# Tracing a minibinder interface on a cytochrome c oxidase subunit

The target was subunit III of a cbb3-type cytochrome c oxidase from Pseudomonadota: MKHSCGVLLALVACSALAAGPNGEQLFHDNCSVCHGERGMGGSAPKLVGDASEWKPKLFERAVLKGIDDAGKPLKTPMPHWQLASFKTDNGRQPSKAEVDAIQHYLHEQK

The starting design was a 77-residue minibinder: SEEERLKEMEEFLEDGVFMMQQFDLLLERVKAIKAGELEYDDDDYEDYKITVEEVEKQKAEFLKHFLKEFNKKFLNQ

Predicted complex (target, then binder):
């Protein structure tokens, strides 16, 4: 009766490979209503070819704090996301990793 | 198809409601910070902070643009 010790470990290992934030899904869920499909513009400015190319810290600051690359308030009616929440964040502010994933998604749209 | 168009319209409206909820959450939190009821950990800037009045303006401008975009996409205007 020396059986059955190794099988459970394989199942646990498989479940530990969760991917990081999905920038496409985050953009679609939280941003595209204003910035248009794939960030091509809508009621809010086109992001592809502009903010998508900013240094990540500037993009993070614009999204989270509503501050442009010159340190001035954004002129658009975009919420300061540091005090709001993405659909999947349940009232918590978006993480920098989530914001960076959005920018990466936008960078890939041309 | 009409079913696809109605689903697309419903999703657009749900996104609008979600955004209005985010402006309301922002208003609630700005008020709580001013009242000392919520601590905001922001060591990265000195004096720039959004006000209740600015958030109310943002909310109104969003709604105006949202309704204009809705009419354009679904009502052919």
């Amino acid at each position: 009766m020396k059986h059955s010790c190794g099988v459970l470990l394989a199942l646990v290992a498989c479940s530990a490979l969760a991917a990081g934030p999905n920038g496409e899904q985050l953009f679609h869920d939280n941003c595209s209503v204003c910035h248009g499909e794939r960030g091509m513009g809508g009621s809010a400015p086109k992001l592809v070819g502009d903010a998508s190319e900013w240094k990540p810290k500037l993009f993070e600051r614009a999204v989270l704090k509503g501050i442009d690359d010159a340190g001035k308030p954004l002129k658009t009616p975009m919420p300061h996301w540091q005090l709001a929440s993405f659909k999947t964040d349940n009232g918590r502010q978006p993480s920098k990793a989530e914001v960076d994933a959005i920018q990466h998604y936008l960078h890939e749209q041309k | 198809s009409e079913e696809e168009r109605l689903k697309e319209m419903e999703e657009f409206l749900e996104d609008g409601v979600f955004m209005m909820q985010q402006f309301d959450l922002l208003l609630e939190r700005v008020k709580a910070i001013k009242a000392g009821e919520l601590e905001y950990d922001d060591d990265d800037y000195e004096d720039y902070k959004i006000t209740v009045e600015e958030v109310e303006k943002q909310k109104a401008e969003f709604l105006k643009h949202f309704l204009k975009e809705f009419n354009k996409k679904f009502l052919n205007q």

The site centered on a target loop running from Pro77 to Lys87, rich in rings and nonpolar side chains. The binder's first helix lay against this loop and the target's Asn30 and Val33, and its second helix gathered around target Pro77. An acidic binder loop reached toward target Lys65.

Nothing was measured at the bench, and all structures and outcomes here were computed. Each candidate was compared with its parent, the best design so far, and its substitutions were kept only if it became the new parent. Substituted residues always belong to the binder.

## 1. Phe18 to Val and Gln58 to Phe

In this candidate, predicted recognition of the target was far poorer than in the parent. Phe18, in the first helix, had nestled among target Asn30, Trp81, Phe86 and Lys87, whereas valine made no lasting contact. The binder's Asp15 also lost its salt bridge to Lys87. In the second helix, Phe58 still touched target Pro77 but could not replace glutamine's hydrogen bond to the Met78 backbone. Either substitution could have contributed.

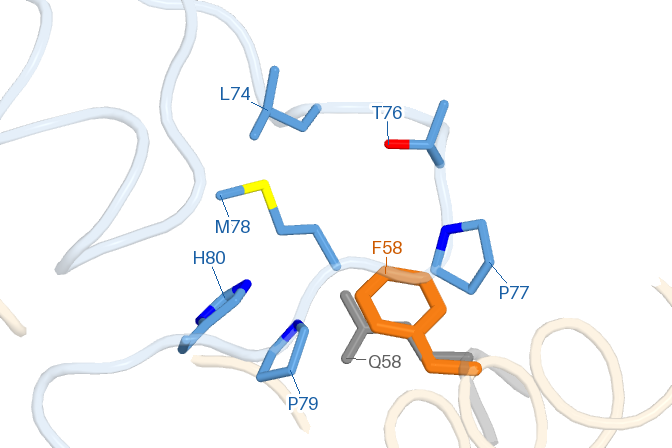
Gln58 to Phe near target Pro77, Met78 and His80, with the old side chain gray, the new one orange and target residues blue. In every panel, a dashed line is a polar contact in that particular model; the text follows the consensus of the predictions, so the two can differ.

## 2. Glu14 to Lys, Asp42 to Glu and Gln58 to Asp

This candidate showed essentially unchanged predicted binding, so the parent stayed. Neither residue at position 14 engaged the target. Glu42 lost aspartate's salt bridge to target Lys65, and Asp58 kept target Pro77 but lost the Met78 hydrogen bond. Neither polar link seemed indispensable here.

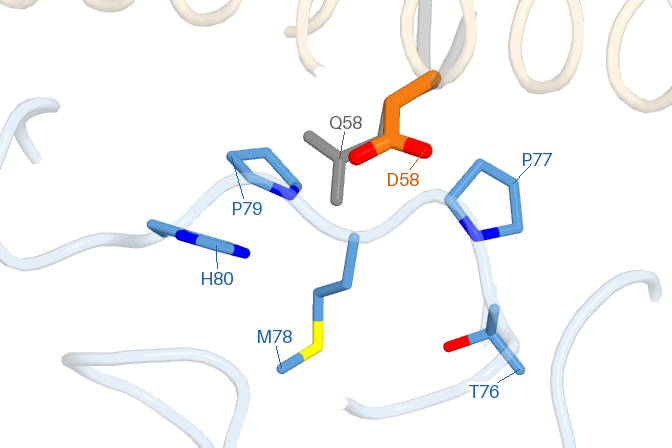
Gln58 to Asp beside target Pro77, Met78 and Pro79.

## 3. Leu25 to Phe, Glu61 to Leu and His65 to Lys

Set against the parent, this candidate was predicted to be inferior. Leu25 had rested on target Ala84, but the bulkier phenylalanine only grazed Leu83. Positions 61 and 65 both still met target Pro77, while the binder's Gln58 lost its hydrogen bond. The cost could not be assigned to one substitution.

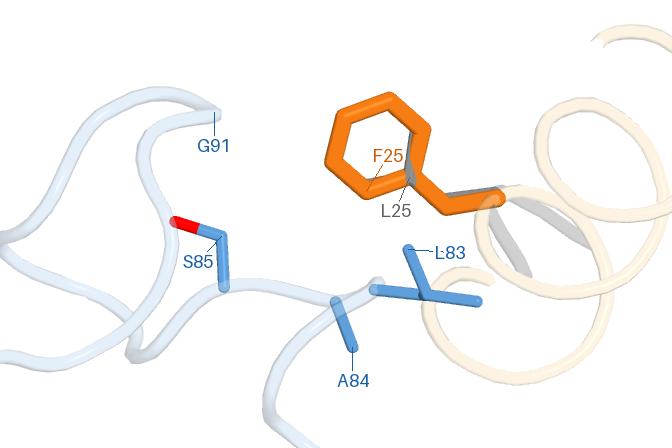
Leu25 to Phe near target Leu83 and Ala84.

## 4. Asp41 to Pro

Asp41 to Pro appeared beneficial to predicted binding, and this candidate became the parent. The aspartate, in the binder's loop, had had no stable partner, whereas proline packed against target Gln82 and Leu83. The binder's Asp43 took over from Asp42 in pairing with target Lys65, and also hydrogen-bonded to Gln82. Proline probably helped by offering a nonpolar ring and stiffening the loop.

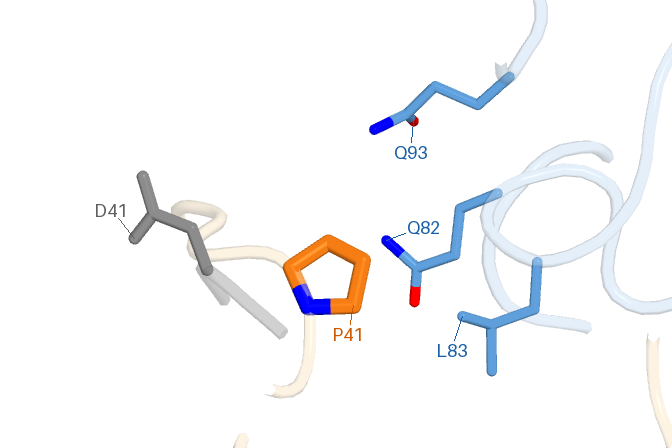
Asp41 to Pro beside target Gln82 and Leu83.

## 5. Phe18 to Asp and Tyr48 to Glu

Carrying these substitutions, the binder was predicted to bind far worse than the parent. Asp18 formed a salt bridge with target Lys87, but the ring's broad packing and the binder's Asp15 bridge were gone. In the loop, Tyr48 had covered target Ile67, Pro73 and His80, and glutamate engaged none of them. New charge pairs evidently did not make up for the lost aromatic surface.

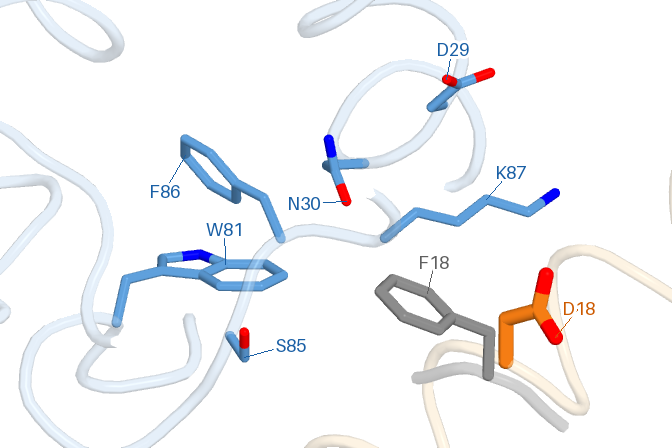
Phe18 to Asp near target Asn30, Trp81, Phe86 and Lys87.

## 6. Glu46 to Pro

In this candidate, predicted recognition was about equal to that of the parent, which was retained. Glu46 had formed a salt bridge with target Arg61 and a backbone hydrogen bond with Lys65. Proline only brushed Lys65, but the backbone of the binder's Tyr45 now bonded to it, perhaps compensating.

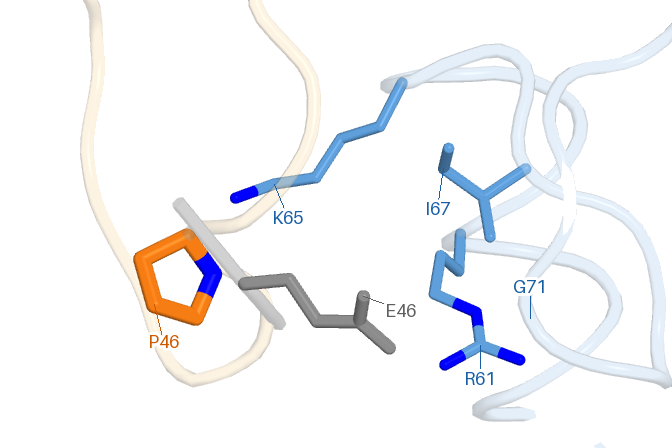
Glu46 to Pro near target Arg61 and Lys65.

## 7. Asp43 to Glu and His65 to Leu

This candidate showed better predicted binding and became the parent. Glu43 gave up aspartate's links to target Lys65 and Gln82, while the binder's Asp42 regained its bridge to Lys65. Leu65, like histidine, packed on target Pro77. Leucine may suit that nonpolar ring better, but the contacts did not explain the gain, and neither substitution was tested alone.

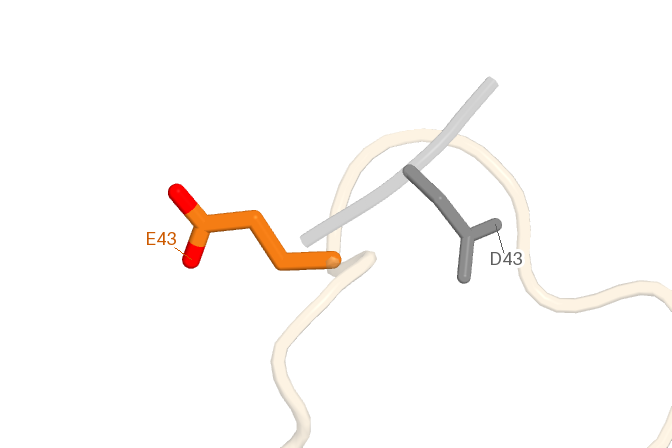
Asp43 to Glu, with the old binder laid onto the new pose and no target residue close enough to draw.

## 8. Ile33 to Tyr, Tyr48 to Gln and Gln58 to Val

Compared with the parent, this candidate's modelled binding was far inferior. Tyr33, in the first helix, lost isoleucine's contact with target Leu83. Gln48 exchanged packing on target Ile67, Pro73 and His80 for a hydrogen bond to the Lys65 backbone. Val58 kept target Pro77 without bonding to Met78. Lost nonpolar packing was a plausible shared cause.

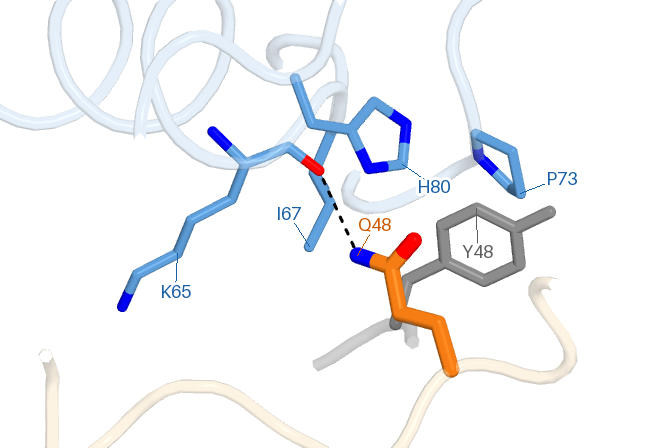
Tyr48 to Gln near target Lys65, Ile67, Pro73 and His80.

## 9. Leu26 to Val, Lys34 to Glu and Asp47 to Asn

Together, these substitutions appeared favorable for predicted binding, giving a new parent. Leu26 had touched target Pro79 and Leu83, and the shorter valine met Leu83 and Ala84. Nearby, the binder's Arg29 gained a hydrogen bond to the Leu83 backbone. Position 34 stayed clear of the target, and Asn47 lost a marginal contact with target Lys65. Valine may have let the first helix settle differently, though its effect was not isolated.

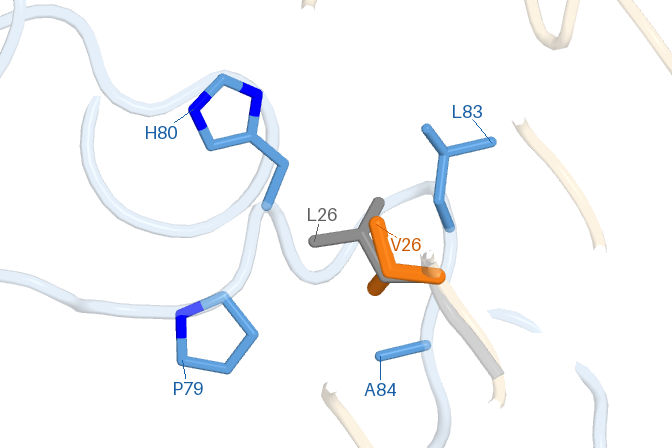
Leu26 to Val among target Pro79, Leu83 and Ala84.

## 10. Gln58 to Tyr

With Gln58 to Tyr, the binder was expected to bind worse than the parent. Tyrosine kept target Pro77 but lost the hydrogen bond to the Met78 backbone. Since aspartate had lost that bond without evident cost in candidate 2, the ring's bulk may also have mattered.

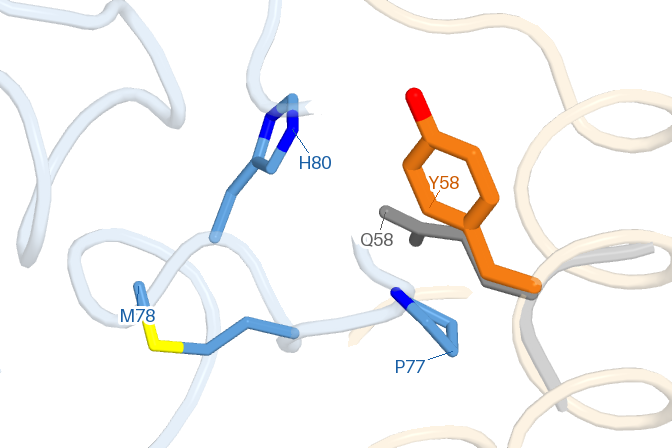
Gln58 to Tyr beside target Pro77, Met78 and His80.

## 11. Gln22 to Ile and Leu65 to Val

Predicted recognition was poorer in this candidate than in the parent. Gln22, in the first helix, had packed on target Trp81 and hydrogen-bonded to the Ser85 backbone. Isoleucine added packing on target Pro79 and Ala84 but could not form that bond. Val65 left target Pro77 for Ser43. Broader packing at position 22 apparently did not offset the losses.

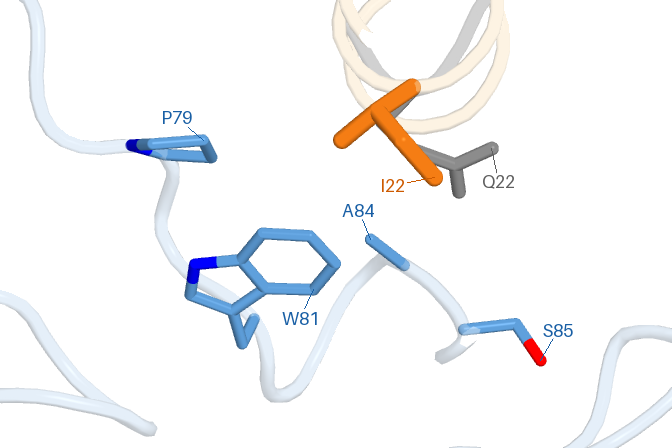
Gln22 to Ile among target Pro79, Trp81, Ala84 and Ser85.

## 12. Phe12 to Leu, Pro41 to Gly and Asp44 to Tyr

This candidate showed poorer predicted binding. Leu12 scarcely reached target Val33, on which phenylalanine had rested. Gly41 gave up proline's packing on target Gln82 and Leu83, and probably loosened the loop. Tyr44 touched target Leu64 and bonded to Lys65 through its backbone, but the salt bridges from both binder Asp44 and Asp42 disappeared.

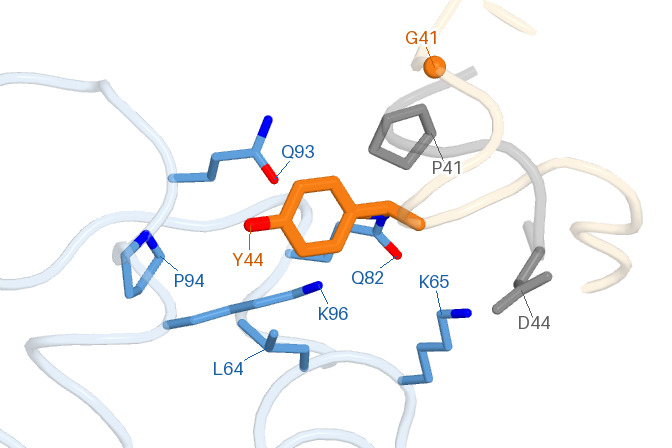
Asp44 to Tyr and Pro41 to Gly near target Leu64, Lys65 and Gln82, with the old binder laid onto the new pose.

## 13. Arg29 to Ser, Tyr45 to Phe and Glu61 to Asp

Set against the parent, this candidate was computed to bind less well. Ser29 still touched target Leu83 but lacked arginine's long reach, losing hydrogen bonds to the Leu83 and Gly91 backbones. Phe45 left target Leu83 and only skimmed Gln82, while Asp61 kept Pro77. The lost hydrogen bonds were one likely cause.

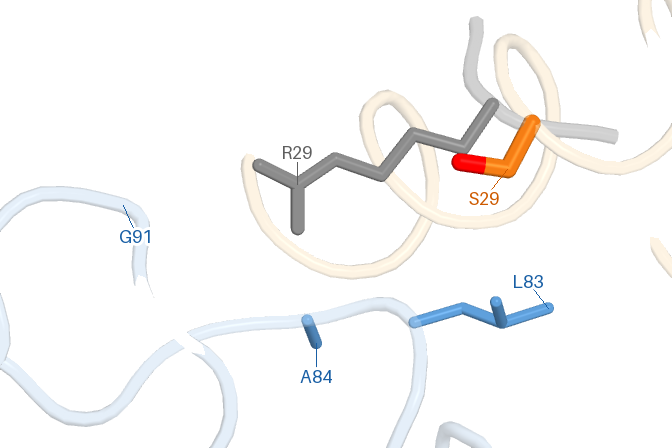
Arg29 to Ser near target Leu83, Ala84 and Gly91.

## 14. Val26 to Ala, Gln58 to Tyr and Glu69 to Gln

This combination appeared detrimental to predicted binding. Ala26 kept target Leu83 but no longer reached Ala84. Gln69, in the second helix, loosened glutamate's contact with target Gly42 and Ser43. Tyr58 again lacked the bond to target Met78, and having been unfavorable alone, it might account for the result.

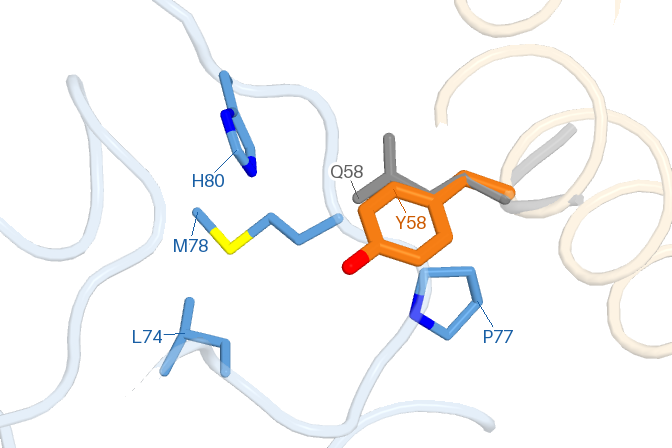
Gln58 to Tyr near target Leu74, Pro77, Met78 and His80.

## 15. Phe18 to Leu and Phe23 to Leu

Carrying both leucines, the binder was predicted to bind worse than the parent. Leu18 held none of the ring's contacts around target Trp81, and Leu23 kept target Pro79 but lost Met78. Hydrophobic character alone seemed insufficient for at least one of these first-helix positions.

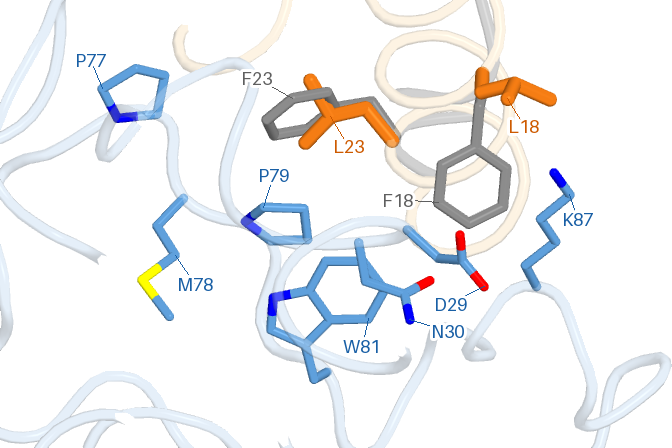
Phe18 to Leu and Phe23 to Leu near target Asn30, Met78, Pro79 and Trp81.

## 16. Phe18 to Ile

In this candidate, predicted recognition was poorer than in the parent. Isoleucine lost the packing on target Asn30, Trp81, Phe86 and Lys87. As with every replacement of Phe18, the binder's Asp15 parted from Lys87 and its Met19 from target Val33. This lone substitution suggested that the ring both filled its own site and positioned its neighbors.

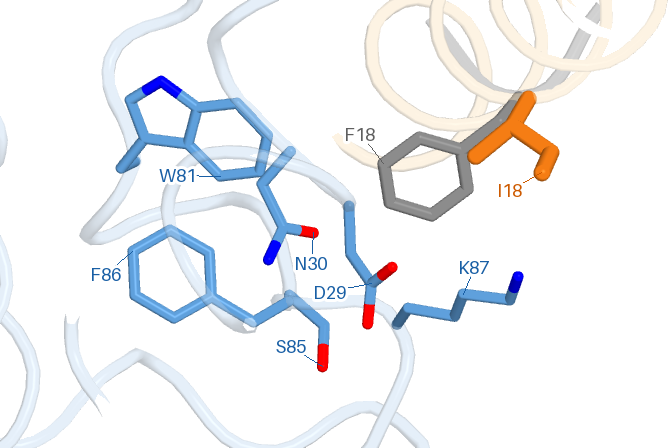
Phe18 to Ile near target Asn30, Trp81, Phe86 and Lys87.

## The final design

The best design was candidate 9, which carried Leu26 to Val, Lys34 to Glu, Asp41 to Pro, Asp43 to Glu, Asp47 to Asn and His65 to Leu. It was predicted to bind far better than the starting design, with a confidently modelled interface.

Its sequence was: SEEERLKEMEEFLEDGVFMMQQFDLVLERVKAIEAGELEYPDEDYENYKITVEEVEKQKAEFLKLFLKEFNKKFLNQ

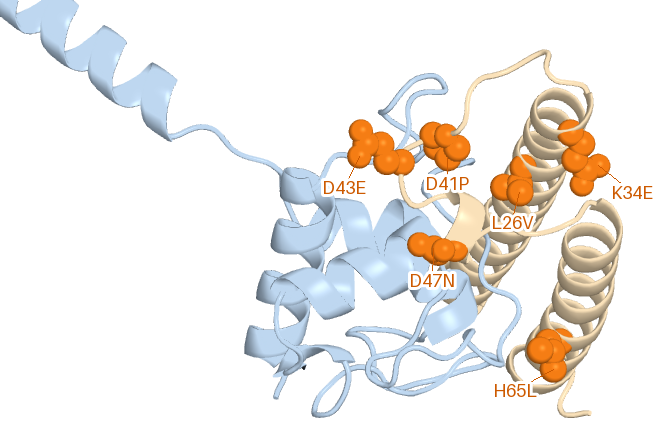
The final complex, with the target pale blue, the binder pale orange and side chains that differ from the start as orange spheres.

## What this target wants from a binder

The predictions favored a first helix anchored by Phe18 beside target Trp81 and Phe86, with nonpolar support from the binder's Phe12, Met19, Phe23, Leu25 and Val26. The best design also kept Gln22 and Arg29, polar side chains long enough to hydrogen-bond to the target backbone. In the second helix, the binder's Gln58, Glu61, Phe62 and Leu65 surrounded target Pro77.

In the binder's loop, the predictions favored proline at 41 against target Gln82 and Leu83, an aromatic residue at 48 near target Ile67, and some acidic partner for target Lys65, although individual salt bridges seemed interchangeable.

They disfavored aliphatic or acidic replacements for Phe18, a bulky ring at 58, and trading aromatic packing for polar contacts. The evidence was clearest at positions 18, 41 and 58, where lone substitutions changed the outcome; the other preferences rested on modelled contacts and combined substitutions.